# Minibinder variants against Pseudomonas lumazine synthase

The target is 6,7-dimethyl-8-ribityllumazine synthase from Pseudomonas.

Target sequence: MKTAKYAFIKVGEQDECVERTFRGFCEVIPHSQVDTFLIADPFSVPILAMDLAKTGYYSAIVVSAMILEDMNFRQDHIAHALASGLMSVSLKADALVLPIVLSPRQGQEAVWQHDDFFDYFLSKGRITANAALNDSKLKFSLPFPKNVVAWLWPVF

Starting binder: SKIYEKIIEIVEEFLKTGDLEEFLKELKKLKKKNKKEFNKFPLKFQISLLVIGGVDYDDFIKKIN

Predicted complex (target, then binder):
């Protein structure tokens, strides 16, 4: 594998929080290694993620979405579709799927417009990119044991 | 896959609430009760769950060393 590529799926219409997560991600992984995909319909996200994962082209599939209730769908329906759909992609395609998905509680959306929360979303992007890089390092050409997942769980 | 369905419920709740502490608590509890079955999931799937929880890889490595 010469140069790792990453897919970054932005869900929704021009959400500032989503853009902040993308900026944070690109502070760690150069933009040149990232293909962006814009999708308005969260229910179509798992289909796109599966298609991208099946290419074998991407080291990770990142999904960034702010889950808000829209006129046709409840927030809990969207969260369920993303949870079940994205975890199914990870399992069936043996792919690293990294959701940056936020579902603001009622009344907390005004707090999320505060500058402190924008720095938070930037940080979320950076953390996600670090995880994507570390999965490549955990491909076990490095000194970590093959069952590294077993020791990761004690940290939880 | 009963364990798989529980994993989906835990992820779904996290996506709705953003409550990281509850997410990690429920995953730890589920794995402790079902360690053998949990370890059968592919490595990338298990790493995806850890990353959903926002585990900082650099901090994690420091804690092991």

The structures here are modeled, so read every effect on binding as a prediction, not a measurement.

## Helix 4 and its surroundings

F41→V + L49→I + Y57→K ranks lower than the starting design, which remains the incumbent, meaning the best so far. Originally, binder F41 rests against target L91, L49 grazes target M87, and Y57 lies against target N134. The variant cannot be placed reliably, so its contacts are unknown. Losing aromatic surface may hurt, but the three effects cannot be separated.

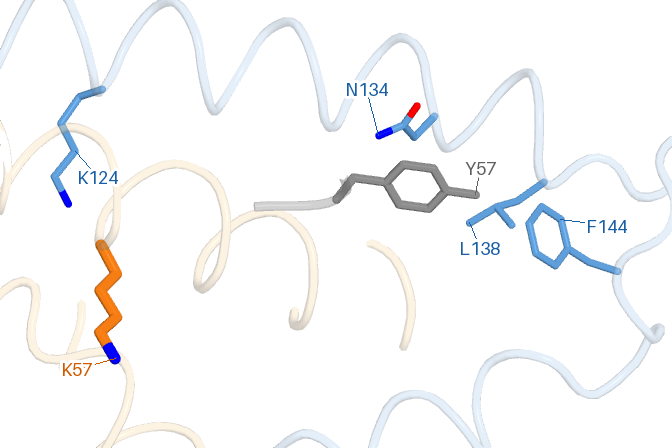
Y57→K overlaid on the incumbent's pose near target K124, N134 and F144, with the old side chain gray, the new one orange and target residues blue. Only one of the repeated predictions is pictured each time, with dashes for its possible hydrogen bonds; the text follows the consensus of the predictions, so the two can differ.

L43→K is predicted to bind about as well as the incumbent and is not kept. The leucine in binder helix 4 meets target V149, whereas lysine finds no lasting partner. The binder shifts, and its F60 leaves target L152, so both hydrophobic contacts appear dispensable.

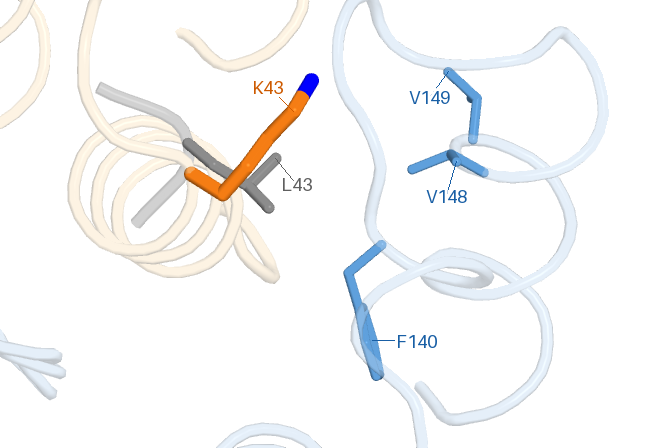
L43→K beside target F140, V148 and V149.

S48→G leaves the ranking essentially unchanged, and the incumbent stays. The serine hydrogen-bonds to target S90 and the backbone of V97, while glycine only brushes target L96, V97 and L98. Binder K44 also loses target D94, and binder F45 loses target S90. The contacts do not explain why this costs so little.

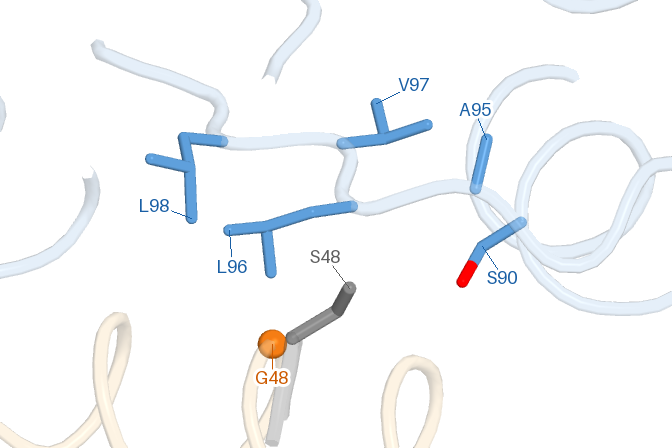
S48→G with target S90, L96, V97 and L98.

With K28→L, predicted binding is about the same, so lysine is retained. From binder helix 2, it contacts target F156 and hydrogen-bonds to its backbone; leucine settles against target P154 instead. Binder K44 parts from target D94, and binder F45 and S48 from target S90. The new nonpolar contact may offset these losses, or they may simply matter little.

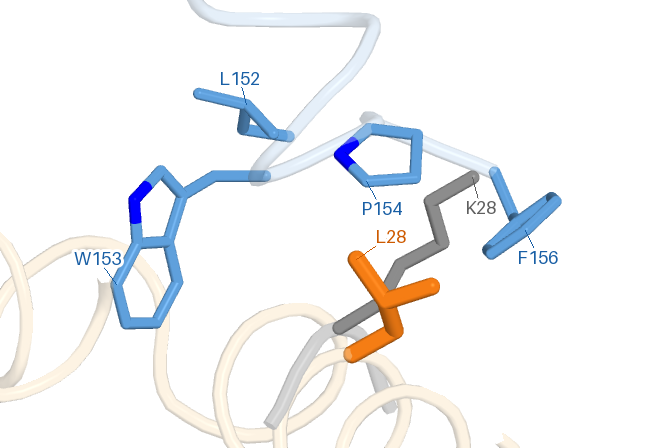
K28→L near target W153, P154 and F156.

## Across helices 1 and 4

E12→M is predicted to impair binding. The glutamate in binder helix 1 lies against target A79 and H80 and hydrogen-bonds to the histidine. With methionine, no dependable complex emerges. Its side chain has similar reach but is a poor hydrogen-bond acceptor, which suggests that the polar link matters.

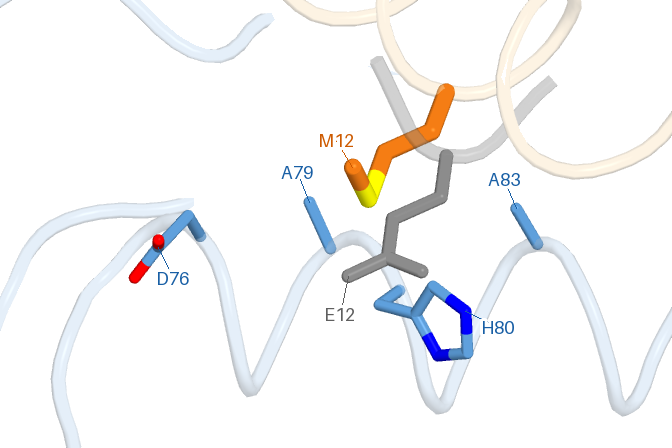
E12→M beside target D76, A79 and H80.

The combination L15→R + T17→Q + F41→V is expected to be a weaker binder. In the incumbent, L15 nestles among target L82, A83 and V101, T17 skims target R105, and F41 covers target L91. The variant's placement is uncertain. Pushing a charge into the leucine's hydrophobic site is a plausible penalty, though F41→V, shared with the first variant, could also contribute.

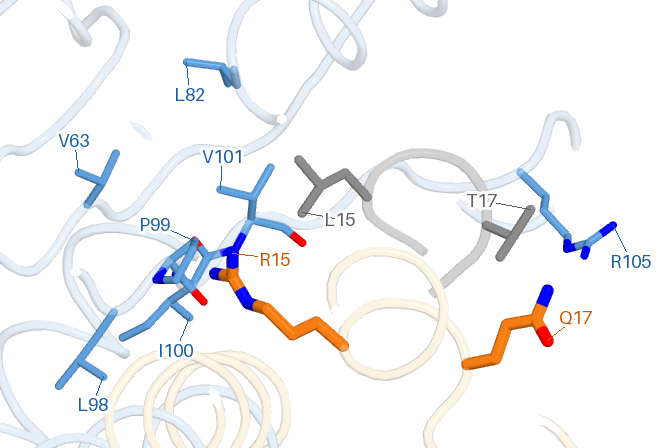
L15→R + T17→Q superimposed on the incumbent's pose, with target L82, V101 and R105.

L24→R + S48→L + I52→S is predicted to bind worse, and its bound arrangement is unresolved. Binder L24 normally contacts target F156, and binder I52 meets target M87 and P99; both become polar against nonpolar partners. Leucine at binder position 48 cannot make serine's hydrogen bonds and may crowd target S90 and V97. Any of these could be responsible.

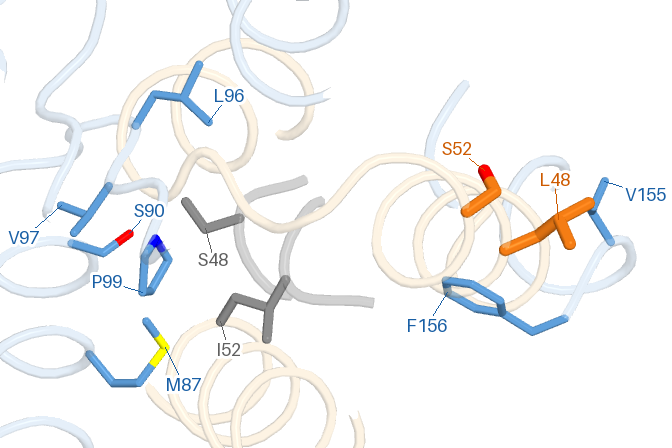
S48→L + I52→S laid over the incumbent's pose, among target M87, S90, V97 and P99.

Y4→F + L43→K + D58→P ranks higher and becomes the incumbent, with all three mutations carried forward. Binder Y4 touches target L91 and hydrogen-bonds to the backbone of target S88. Phenylalanine gives up that bond but lies across target M87, S88 and L91. Binder K43 loses target V149, P58 loses the aspartate's faint contact with target N134, and F60 leaves target L152 as the binder repositions. Since L43→K alone is neutral, the gain may come from the ring's broader packing or from proline stiffening the start of helix 5, but neither is isolated.

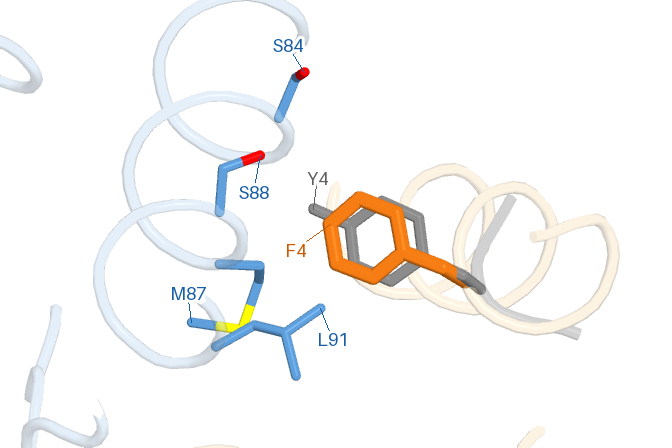
Y4→F against target S84, M87, S88 and L91.

I8→Q is expected to be a weaker binder than this new incumbent. The isoleucine in binder helix 1 fits against target A83, S84 and M87, and the glutamine variant yields no trustworthy placement. An amide on this largely nonpolar patch would probably shed water without gaining enough hydrogen bonds in return.

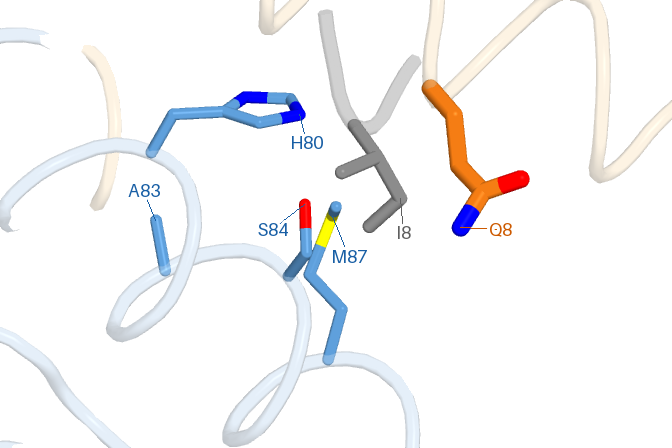
I8→Q facing target A83, S84 and M87.

## Helix 4 and its flanking loops

L50→S is predicted to improve binding greatly and is carried forward. In the incumbent, this leucine contacts F144, L152 and F156 in the target's C-terminal stretch; serine has no persistent target contact. The binder moves, so that its K44 hydrogen-bonds to the backbone of target D94, its I47 reaches target A131, and its S48 meets target M87. In exchange, binder F4, V11 and E12 lose target S88, A83 and A79, respectively.

One reading is that releasing the target's tail lets helix 4 seat better on the main surface. A hydrophobic contact can look useful locally while holding the whole binder in a less favorable position.

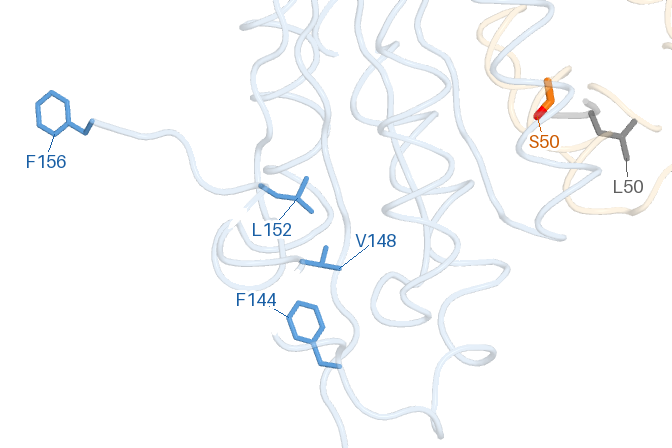
L50→S with target F144, L152 and F156.

E12→K + I47→Q + D56→N ranks far lower. Binder K12 still touches target H80 but loses the hydrogen bond. Binder Q47 keeps target L96 and trades isoleucine's packing against target A131 for hydrogen bonds to that residue's backbone and to target N134. Binder residue 56 stays marginal, skimming target I127 but no longer N130. Elsewhere, binder F4 regains target S88 and binder V51 loses target P99. The new hydrogen bonds apparently fail to cover the losses, though no single mutation can be blamed.

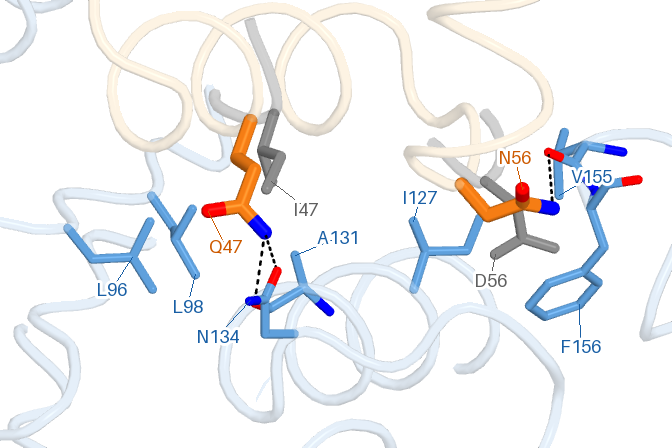
I47→Q + D56→N near target L96, I127, A131 and N134.

For K44→W + V51→N + Y57→F, the prediction is much worse binding, with no credible complex to inspect. The incumbent's K44 bonds to the backbone of target D94 and runs along target A95, L96 and D135. Its V51 sits against target L98, P99 and T128, while its Y57 hardly reaches target N134. Tryptophan removes a flexible positive charge near two aspartates, and asparagine puts an amide on a mostly hydrophobic surface. Either seems costlier than losing a peripheral hydroxyl.

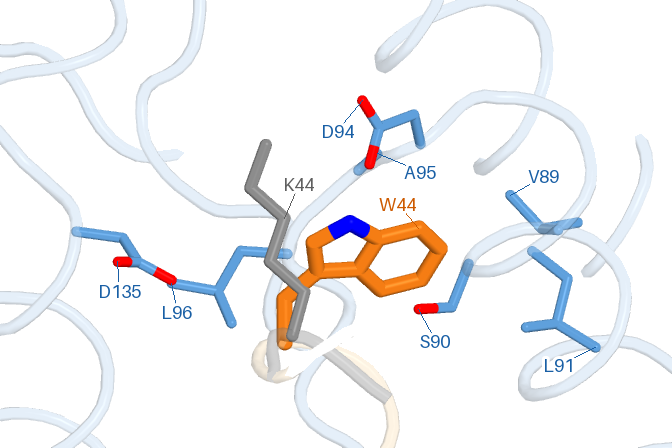
K44→W placed on the incumbent's pose beside target D94, A95, L96 and D135.

On its own, F41→D is predicted to impair binding severely. The phenylalanine, in the binder loop before helix 4, leans on target L91; with aspartate, the binder has no well-defined position. A short, charged side chain is a poor partner for leucine. Both variants containing F41→V also rank lower, which fits a need for a large hydrophobic group without proving it.

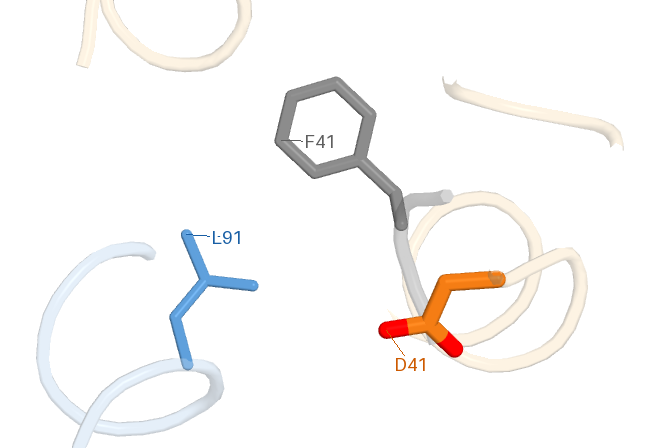
F41→D overlaid on the incumbent's pose next to target L91.

## The face shared by helices 1 and 4

F4→H + V11→L + I47→W is expected to be a far weaker binder. Beforehand, binder F4 covers target M87 and L91, V11 just reaches target A83, and I47 fits against target L96 and A131. The new contacts cannot be read reliably. Histidine makes the first site more polar, while leucine and tryptophan add bulk, so lost hydrophobic packing and crowding are both possible causes.

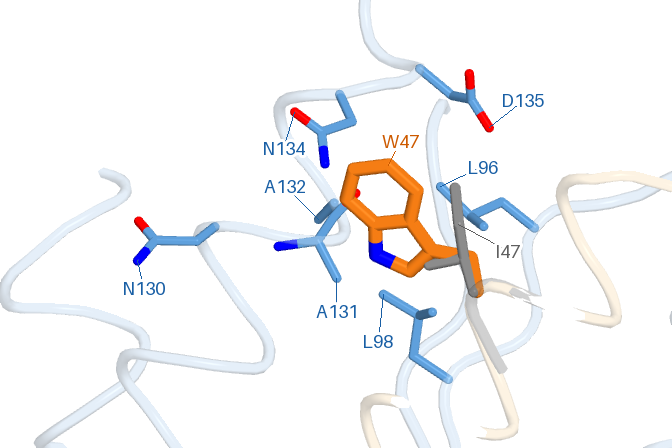
I47→W set onto the incumbent's pose among target L96, L98, A131 and N134.

The single mutation F4→S ranks much lower, and the modeled complex is unreliable. Serine is probably too small and polar to replace a ring spanning target M87 and L91. Together with F41→D, this points to the surface around target L91 as one that needs hydrophobic cover.

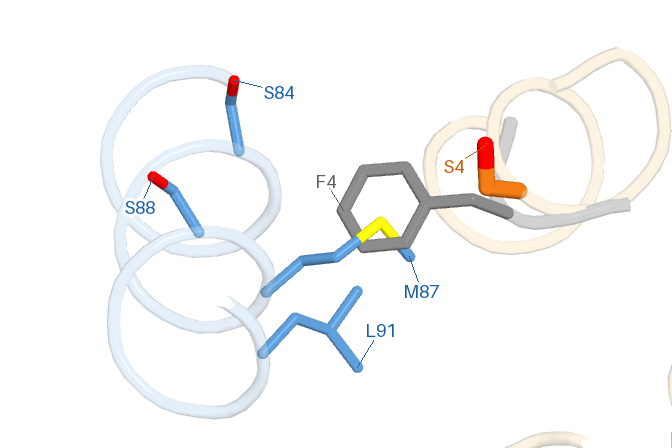
F4→S opposite target M87, S88 and L91.

T17→Y + I52→Y + Y57→F is predicted to bind better and takes over as the incumbent. Binder Y17 lies against target R105, which threonine only grazes. Where binder I52 contacts just target P99, tyrosine spans target A83, M87, P99 and V101, bridging a helix and a strand. Binder F57 loses the faint contact with target N134.

The binder also shifts: its I7 and V11 replace its S48 and L49 against target M87, and its D56 hydrogen-bonds to the backbone of target F140. Better filling at position 52 is an attractive explanation, but the gain belongs to the three mutations together.

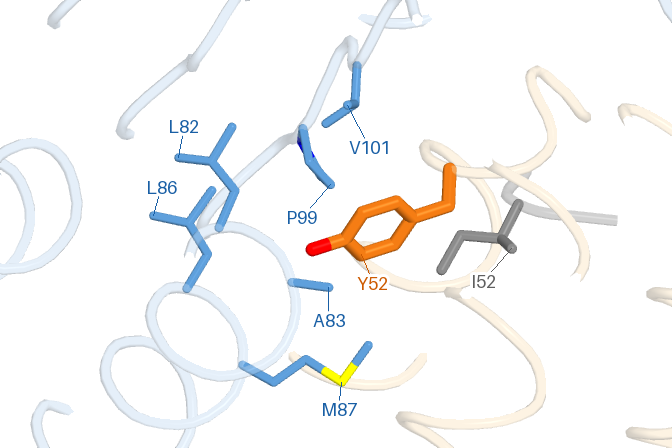
I52→Y among target A83, M87, P99 and V101.

I7→V + K44→I + D56→T is predicted to bind far worse, so the incumbent stands. The shorter valine keeps only a trace of isoleucine's contact with target M87. Binder I44 lies along target D94, A95 and L96, but cannot make lysine's hydrogen bond to the D94 backbone. Binder T56 loses the bond to target F140 and finds no steady substitute. As the binder moves, its K16 backbone loses a hydrogen bond to target R105, and its P58 leaves target S136. The lost polar links may add up, although their separate costs are unknown.

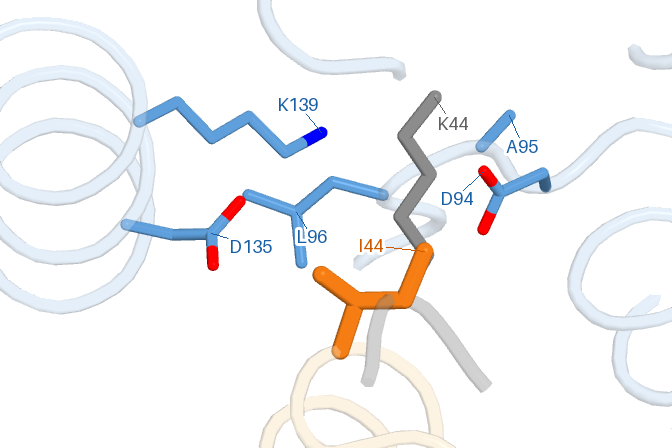
K44→I alongside target D94, A95, L96 and D135.

## The whole interface

The best design carries Y4→F + T17→Y + L43→K + L50→S + I52→Y + Y57→F + D58→P. It ranks far higher than the start, and its interface is modeled with confidence.

Final binder: SKIFEKIIEIVEEFLKYGDLEEFLKELKKLKKKNKKEFNKFPKKFQISLSVYGGVDFPDFIKKIN

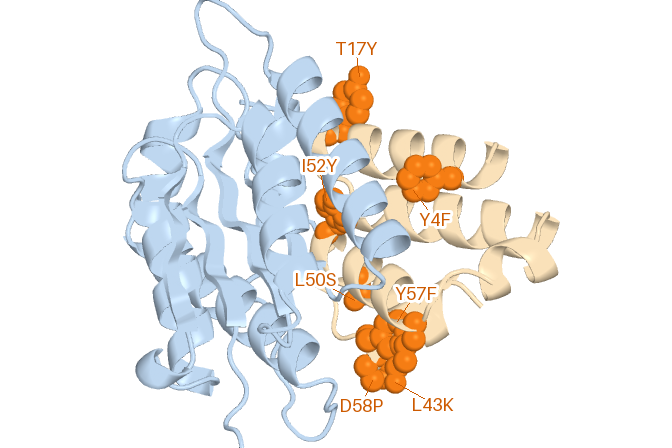
The final complex, with the target pale blue, the binder pale orange and side chains that differ from the start as orange spheres.

The predictions favor hydrophobic cover over target M87 and L91, supplied by binder F4, F41 and F45 with help from I7, V11 and P42. Single mutations give the clearest support for large nonpolar side chains at binder positions 4 and 41 and an aliphatic one at 8. Around the target's strand, the favored design uses aliphatic L15, I47 and V51 plus aromatic Y52, while its Y17 meets target R105. The evidence for those comes only from combined mutations.

Among polar contacts, the predictions favor keeping binder E12 for target H80 and, less certainly, binder K44 and D56 for the target backbone at D94 and F140. Binder S48 bonds to the backbone of target V97, though glycine is tolerated there in the starting design.

They disfavor polar or charged replacements in the central hydrophobic patch. Hydrophobic contact with the target's C-terminal tail, however, appears unnecessary: binder position 43 tolerates lysine, and position 50 is predicted to do far better with a small, polar serine than with leucine.